Mutating a minibinder against a Streptomyces DUF4232 protein

The target was a DUF4232 domain-containing protein from Streptomyces, possibly a single domain of it, and the binder was a 71-residue miniprotein. All structures and effects described here are model predictions that have not been checked by experiment.

Target sequence: MLLTATNTGSVPCNAYGAPYLRWDDGQAATTFLEASKPQAVLTLAPGESAYAGIMYQSADGSGSEGHTARALGVLFGNRAGDGSTGPSVRLTLPNGGVHTDSSAWVTYWQSRSEDALAW

Starting design: QLEFTEEQVERAVEVLRELAEEDPRFAEKGYPIIKLDDEDNYYLNFLSDDEDSEEKQREIEALIRLALENQ

Predicted starting complex, target first:
Amino acid sequence: MLLTATNTGSVPCNAYGAPYLRWDDGQAATTFLEASKPQAVLTLAPGESAYAGIMYQSADGSGSEGHTARALGVLFGNRAGDGSTGPSVRLTLPNGGVHTDSSAWVTYWQSRSEDALAW
Amino acid sequence: QLEFTEEQVERAVEVLRELAEEDPRFAEKGYPIIKLDDEDNYYLNFLSDDEDSEEKQREIEALIRLALENQ
């Protein structure tokens, strides 16, 4: 799955780290794929987009405690890297939901959708 | 929280631009619209460390909702 965030404002903004994802009302944020971490902070000019790749289950079958999630909560990371900023956005998952488990992961924000989907 | 079609996204951007021109509080922030894959549903959020970001988001959502209802 591809998460796209587009800066629709009139000033540049930064996409810090990776999005914090929660499946339905889950307590733990989804694991960040550390290998995807970019070398620099992503700055989005007006109209530019950042991309994150989302895997709801790892292909290696390592996950546990799976369930079908209907919603995805998204929070943006703060500048300090120690938490989130702003309110949570709740997205509806496709196909009436997806089966997710503890092996789910999300990439860091990328400037190109191809880089977010390379994993 | 608001869901938008792609056409409604264009209207929401117009509302955000007008707010930024009228009120400096809204000129200093980025306003990301979030989508999952290629779905037509878009979601508004703020990138802000501001303590009142939830209040600002509710205010903007109310103004955008009113603008969409008057189309």
């Amino acid at each position: 799955m591809l998460l796209t965030a587009t800066n629709t404002g009139s000033v540049p903004c930064n996409a810090y780290g990776a999005p914090y994802l929660r499946w339905d009302d889950g307590q733990a944020a989804t694991t960040f794929l550390e290998a995807s971490k970019p070398q620099a902070v992503l700055t989005l000019a007006p109209g530019e987009s950042a991309y994150a790749g989302i895997m709801y289950q790892s292909a290696d079958g390592s996950g546990s405690e799976g369930h079908t999630a209907r919603a995805l909560g998204v929070l943006f990371g703060n500048r300090a890297g120690d938490g989130s900023t702003g309110p949570s956005v709740r997205l509806t998952l496709p196909n009436g939901g997806v089966h997710t488990d503890s092996s789910a992961w999300v990439t860091y924000w990328q400037s190109r959708s191809e880089d977010a989907l390379a994993w | 929280q608001l869901e938008f079609t792609e056409e409604q996204v264009e209207r929401a951007v117009e509302v955000l631009r007008e707010l930024a021109e009228e009120d400096p509080r809204f000129a200093e922030k980025g306003y990301p619209i979030i989508k999952l894959d290629d779905e037509d549903n878009y979601y508004l959020n703020f990138l802000s460390d501001d303590e009142d970001s939830e209040e600002k988001q509710r205010e903007i959502e109310a103004l955008i909702r009113l603008a969409l209802e008057n189309q």

The binder's first strand ran alongside a target strand, with Y31, I33, K35 and D37 making backbone hydrogen bonds to target T8, T6, T4 and L2, respectively. Binder P32, I34, Y43, N45 and L47 covered a hydrophobic patch formed by target L3, F76, V89 and L91, while L36 touched target M1. At the margins, binder S48, D49 and E54 met the target loop from T85 to P87, and Q1 reached target V89 and R90.

Each mutant was built on, and compared with, the best design so far, called the reference. All mutations were in the binder.

1. L36R/Q57L lowered predicted affinity and was discarded. L36 had rested against target M1, and Q57 had grazed target P87, but the mutant could not be placed reliably on the target. A charged arginine may suit this hydrophobic stretch poorly, although Q57L could also have been responsible.

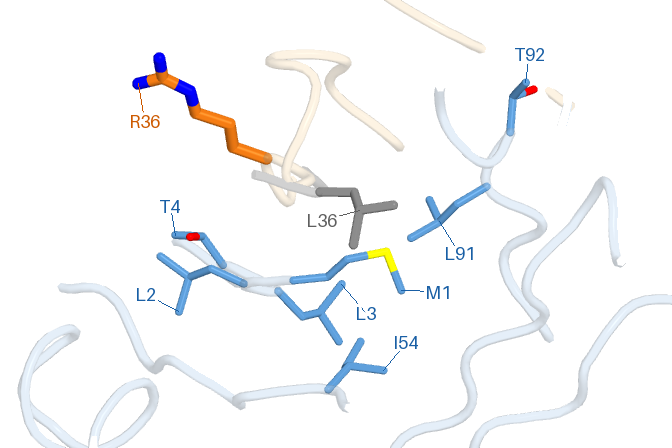
L36R near target M1, L3 and L91, with the mutant laid onto the reference pose, the old side chain in gray, the new one in orange and target residues in blue. These views use one predicted model apiece and draw its polar contacts as dashes; the description keeps to bonds found in a majority of the models.

2. K35H improved predicted binding and became the reference. Like lysine, the histidine paired its backbone with target T4 and lay against that residue. Next door, binder I34 exchanged its contact with target L3 for A5 and V74. The compact ring may have let the strand settle more closely, and as a lone mutation it earned the credit.

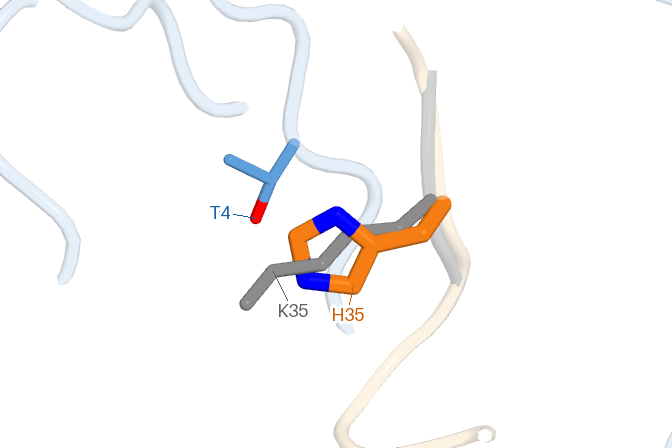
K35H beside target T4.

3. With P32F/N41R, predicted affinity was higher, and both mutations were kept. P32 had touched only target F76, whereas phenylalanine also reached A5, T6, N7, C13 and L44. R41 leaned on target T92, where asparagine had made no lasting contact. Filling a partly hydrophobic recess with an aromatic ring was a plausible source of the gain, but the two effects were not separated.

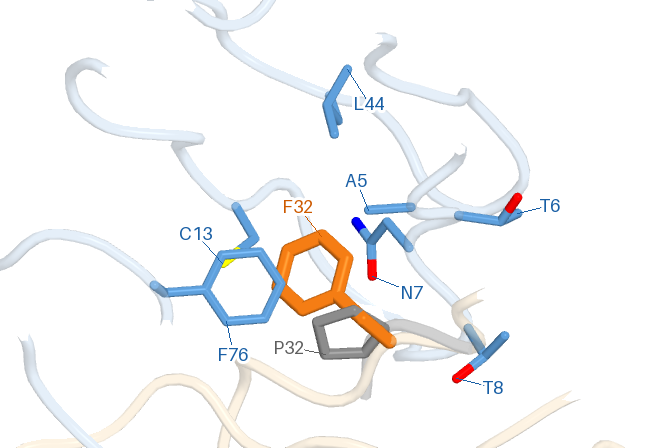
P32F among target A5, T6, N7, C13, L44 and F76.

4. Q1S/E10P/D37N gave improved predicted binding and replaced the reference. S1 kept the hydrogen bond to the backbone of target R90 but lost glutamine's packing against V89 and R90. Position 10 stayed off the interface, and N37 reproduced aspartate's contacts with target M1 and L2. A backbone hydrogen bond appeared between binder E28 and target S10. Removing negative charge may have helped, but the contacts singled out no mutation.

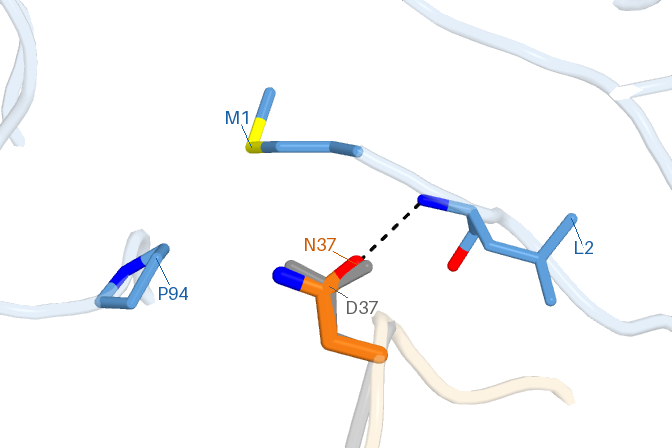
D37N near target M1, L2 and P94.

5. Y31T/N45Q raised predicted affinity, making this mutant the reference. T31 preserved the backbone pairing with target T8, though another hydrogen bond to that residue disappeared. Q45 retained asparagine's contacts with target V74, F76 and V89, and the longer amide also lay against P87 and bonded to its backbone. Binder E54 gained a hydrogen bond to the backbone of target S88. These additions may have outweighed losses elsewhere, including the bond from binder E28 to target S10.

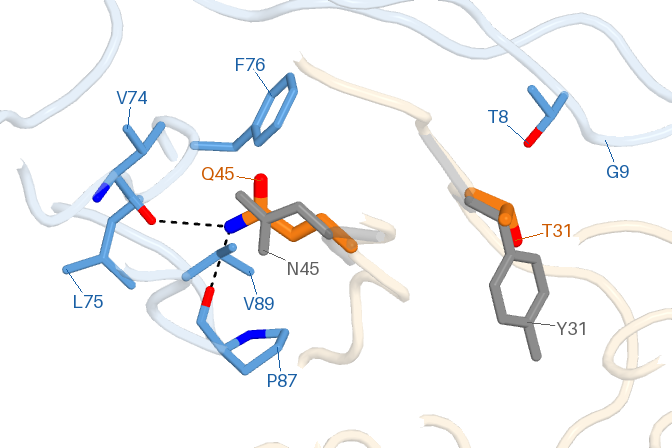
N45Q and Y31T with target T8, V74, F76, P87 and V89.

6. E21A/S48D reduced predicted binding, so neither mutation was retained. Position 21 was away from the target, and D48 made the same main-chain hydrogen bonds to target T85 and G86 as serine. The contacts did not explain the decline, though the added charge may have been unwelcome beside this loop.

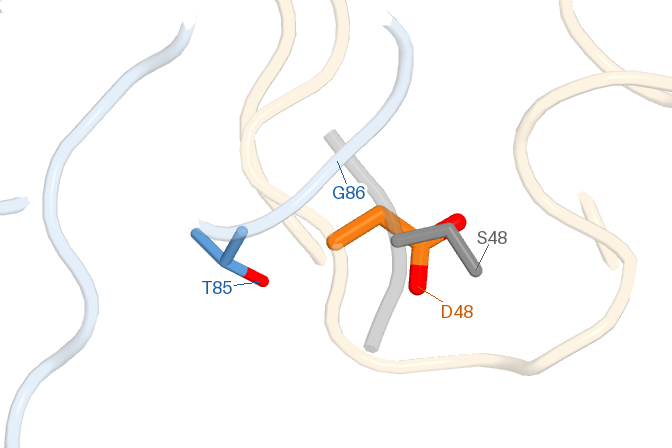
S48D next to target T85 and G86.

7. For A12V/K56V, predicted affinity was lower and the reference stood. Neither helical position contacted the target before or after, yet hydrogen bonds from binder E3, Q45 and E54 to target T92, V74 and S88, respectively, were lost. Valine branches close to the backbone and fits helices poorly, so it may have disturbed the scaffold supporting the interface.

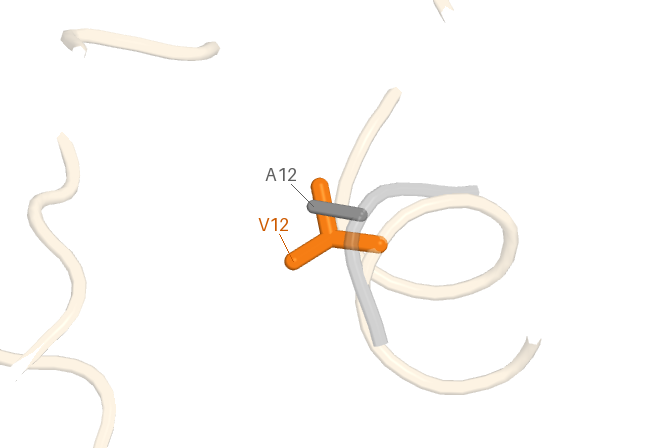
A12V, with no target residue close enough to be drawn.

8. L36P/N37D/E54Y sharply reduced predicted binding and was dropped. In the reference, L36 nestled against target L3, L72 and L91, N37 paired with target L2, and E54 met target P87 and S88. The mutant had no dependable bound structure. N37D merely restored the starting residue, leaving the other mutations as likelier causes. Proline was a particular suspect, since it shortens the hydrophobic side chain and tends to break strands.

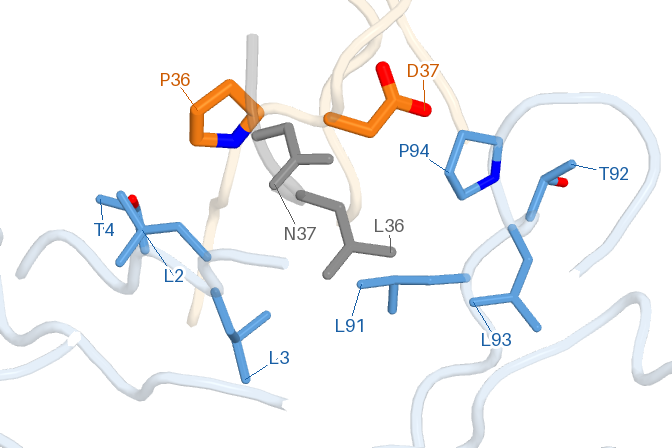
L36P and N37D near target L2, L3, L91 and T92, with the mutant laid onto the reference pose.

9. D38E/L47P/S48D had lower predicted affinity and was also set aside. Position 38 remained clear of the target, P47 touched target F76 as leucine had, and D48 kept its backbone bonds. However, binder F32 lost contact with target T6, and E3 and E54 lost their hydrogen bonds to target T92 and S88. Proline may have strained the loop, but S48D was common to this mutant and mutant 6 and may have contributed.

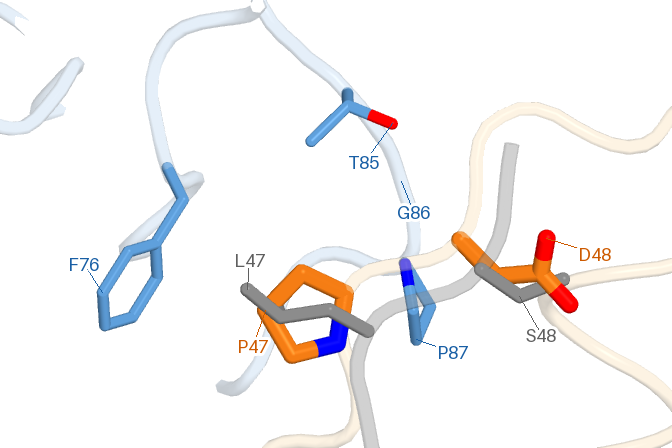
L47P and S48D beside target F76, T85, G86 and P87.

10. After F32Q/Q57F, predicted affinity was much lower, and the reference was kept. Q32 touched only target T6 and F76, giving up the ring's contacts with A5, N7, C13 and L44. F57 lay against target P87 as glutamine had, but binder E54 lost its hold on target P87 and S88. The emptied recess probably mattered, in line with mutant 3, though the bulky F57 may have added to the cost.

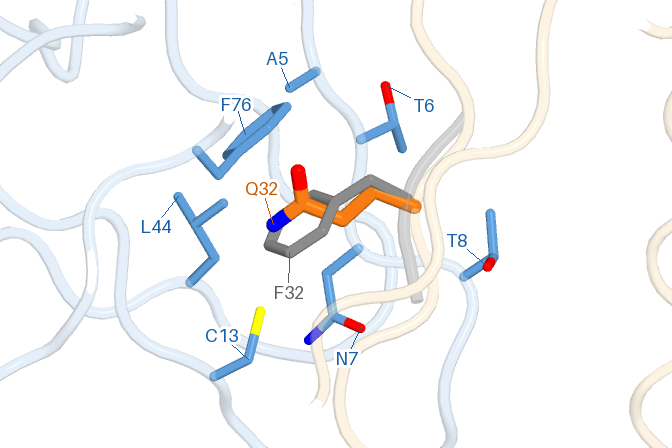
F32Q among target A5, T6, N7, C13, L44 and F76.

11. G30P left predicted binding essentially unchanged and was not adopted. Glycine and proline both merely brushed target C13. Small gains elsewhere, from binder T31 to target T8 and binder E39 to target P94, brought no net benefit. This loop position apparently tolerated a rigid residue.

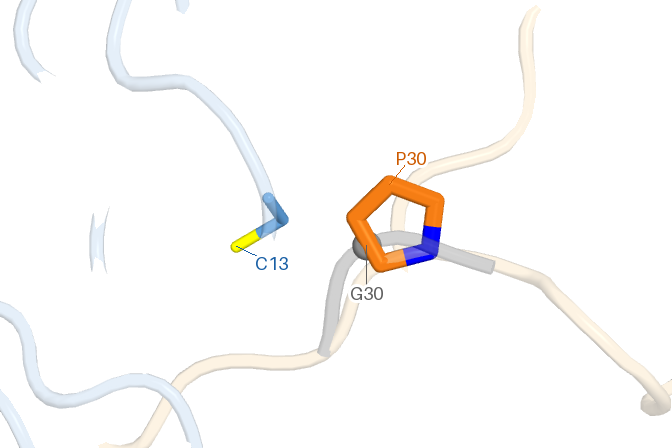
G30P near target C13.

12. H35Q/R41L decreased predicted affinity and was not carried forward. Q35 kept the backbone pairing with target T4 but no longer rested against it. R41 had both touched target T92 and bonded to its backbone, whereas leucine, which has no side-chain donor, did neither. Binder I34 and L36 also lost some hydrophobic contacts. Either mutation could have loosened the interface.

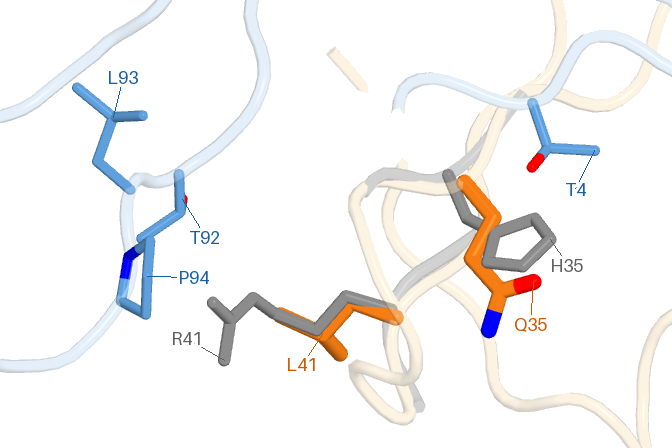
H35Q and R41L with target T4, T92, L93 and P94.

13. With D49E/E54Q, predicted binding stayed about level, and the reference remained. The longer E49 traded a hydrogen bond to target T85 for one to the backbone of R79, while still touching T85. Q54 matched glutamate's contacts with target P87 and S88, suggesting that this position did not need a negative charge.

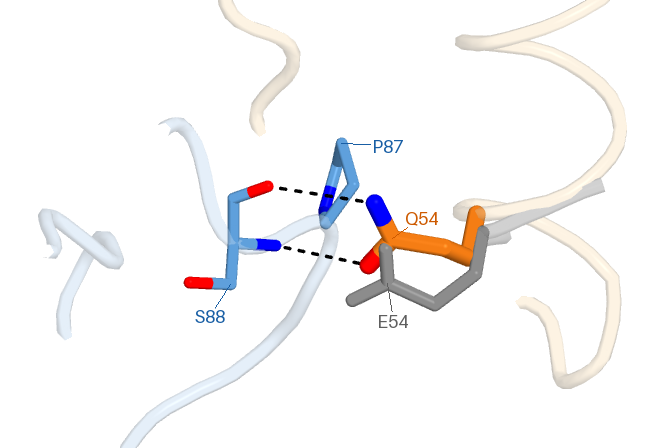
E54Q beside target P87 and S88.

14. R41H/S48T/Q57K lowered predicted affinity and was abandoned. H41 made none of arginine's contacts with target T92, and binder E3 lost its hydrogen bond to the same residue. T48 preserved the backbone bonds to target T85 and G86, and K57 touched target V89 as well as P87. As in mutant 12, a shorter residue at position 41 failed to reach T92, a plausible but unisolated cause.

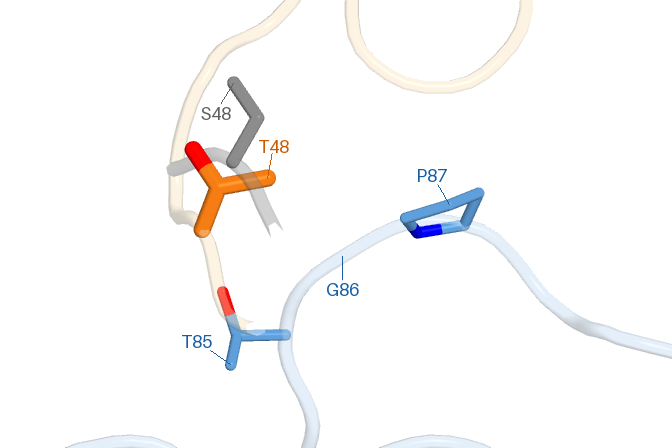
S48T next to target T85, G86 and P87.

15. E39L/Q45Y made no appreciable difference to predicted binding and was not kept. L39 settled against target P94, which glutamate had only skimmed. Y45 added contact with target L75 and swapped the hydrogen bond to the V74 backbone for one to the T85 backbone, keeping that to P87. Binder I34, however, lost contact with target V74 and V89, so the larger ring may have gained surface at its neighbor's expense.

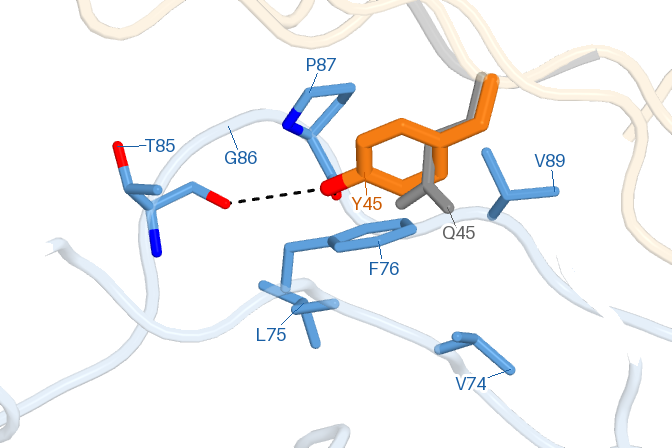
Q45Y among target V74, L75, F76, T85, P87 and V89.

16. For E28Q/I34M, predicted affinity was similar to that of the reference, which stayed in place. Position 28 remained at the fringe, near target G9 and S10. M34 kept isoleucine's contacts with target A5, V74 and V89 and reached F76 instead of L91. The patch seemed to accept either hydrophobic shape.

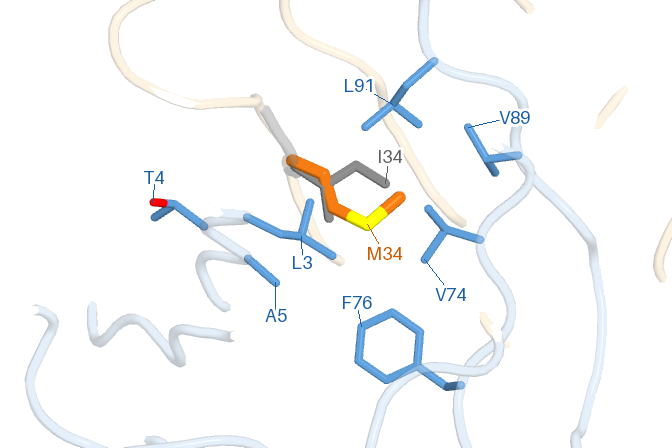
I34M among target A5, V74, F76, V89 and L91.

17. F32Y/E54D left predicted binding much as it was, and was not adopted. Tyrosine occupied nearly the same site as phenylalanine, losing target L44 but hydrogen-bonding to the backbone of target N14. The shorter D54 all but withdrew from target P87 and S88. Either both changes were minor or they offset each other.

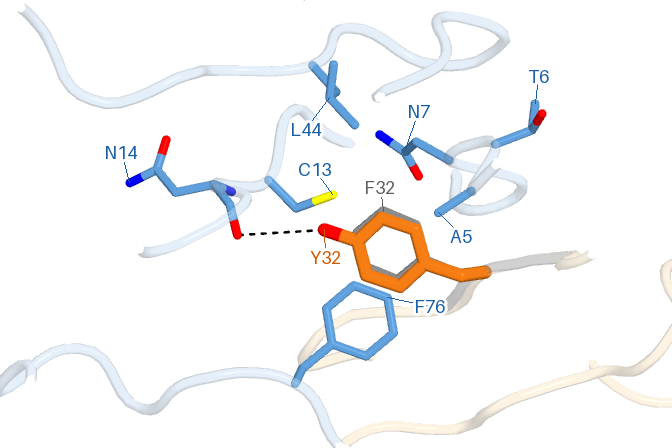
F32Y among target A5, C13, N14, L44 and F76.

The best design overall was mutant 5, which carried Q1S/E10P/Y31T/P32F/K35H/D37N/N41R/N45Q relative to the start. Its predicted affinity was far higher than the starting design's, and its interface was modelled with confidence.

Final design: SLEFTEEQVPRAVEVLRELAEEDPRFAEKGTFIIHLNDEDRYYLQFLSDDEDSEEKQREIEALIRLALENQ

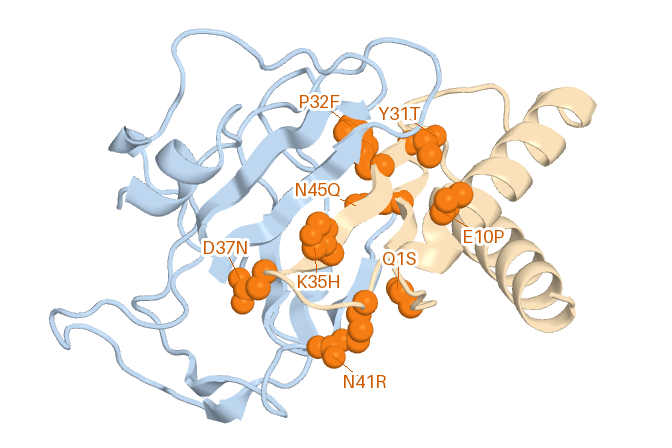
The final complex, with the target in pale blue, the binder in pale orange and side chains that differ from the start as orange spheres.

The predictions favored a binder strand that paired with target L2, T4, T6 and T8 and turned hydrophobic side chains toward the adjoining patch. They favored an aromatic ring at binder position 32, between target A5, C13 and F76, isoleucine or methionine at 34, and leucine at 36 against target L3, L72 and L91. Histidine over target T4 was the only single mutation to improve predicted binding. Around this core, the preferred side chains were long enough to bond to the target backbone: arginine at 41 and tyrosine at 43 for target T92, and glutamine or tyrosine at 45 for target P87. Binder positions 30, 49 and 54 tolerated some variation.

The predictions argued against arginine or proline at binder position 36, glutamine at 32, shorter residues at 41, replacements of S48 or Q57, and valines in the helices. Each was tried only alongside other mutations, so these cautions apply most firmly to the combinations tested.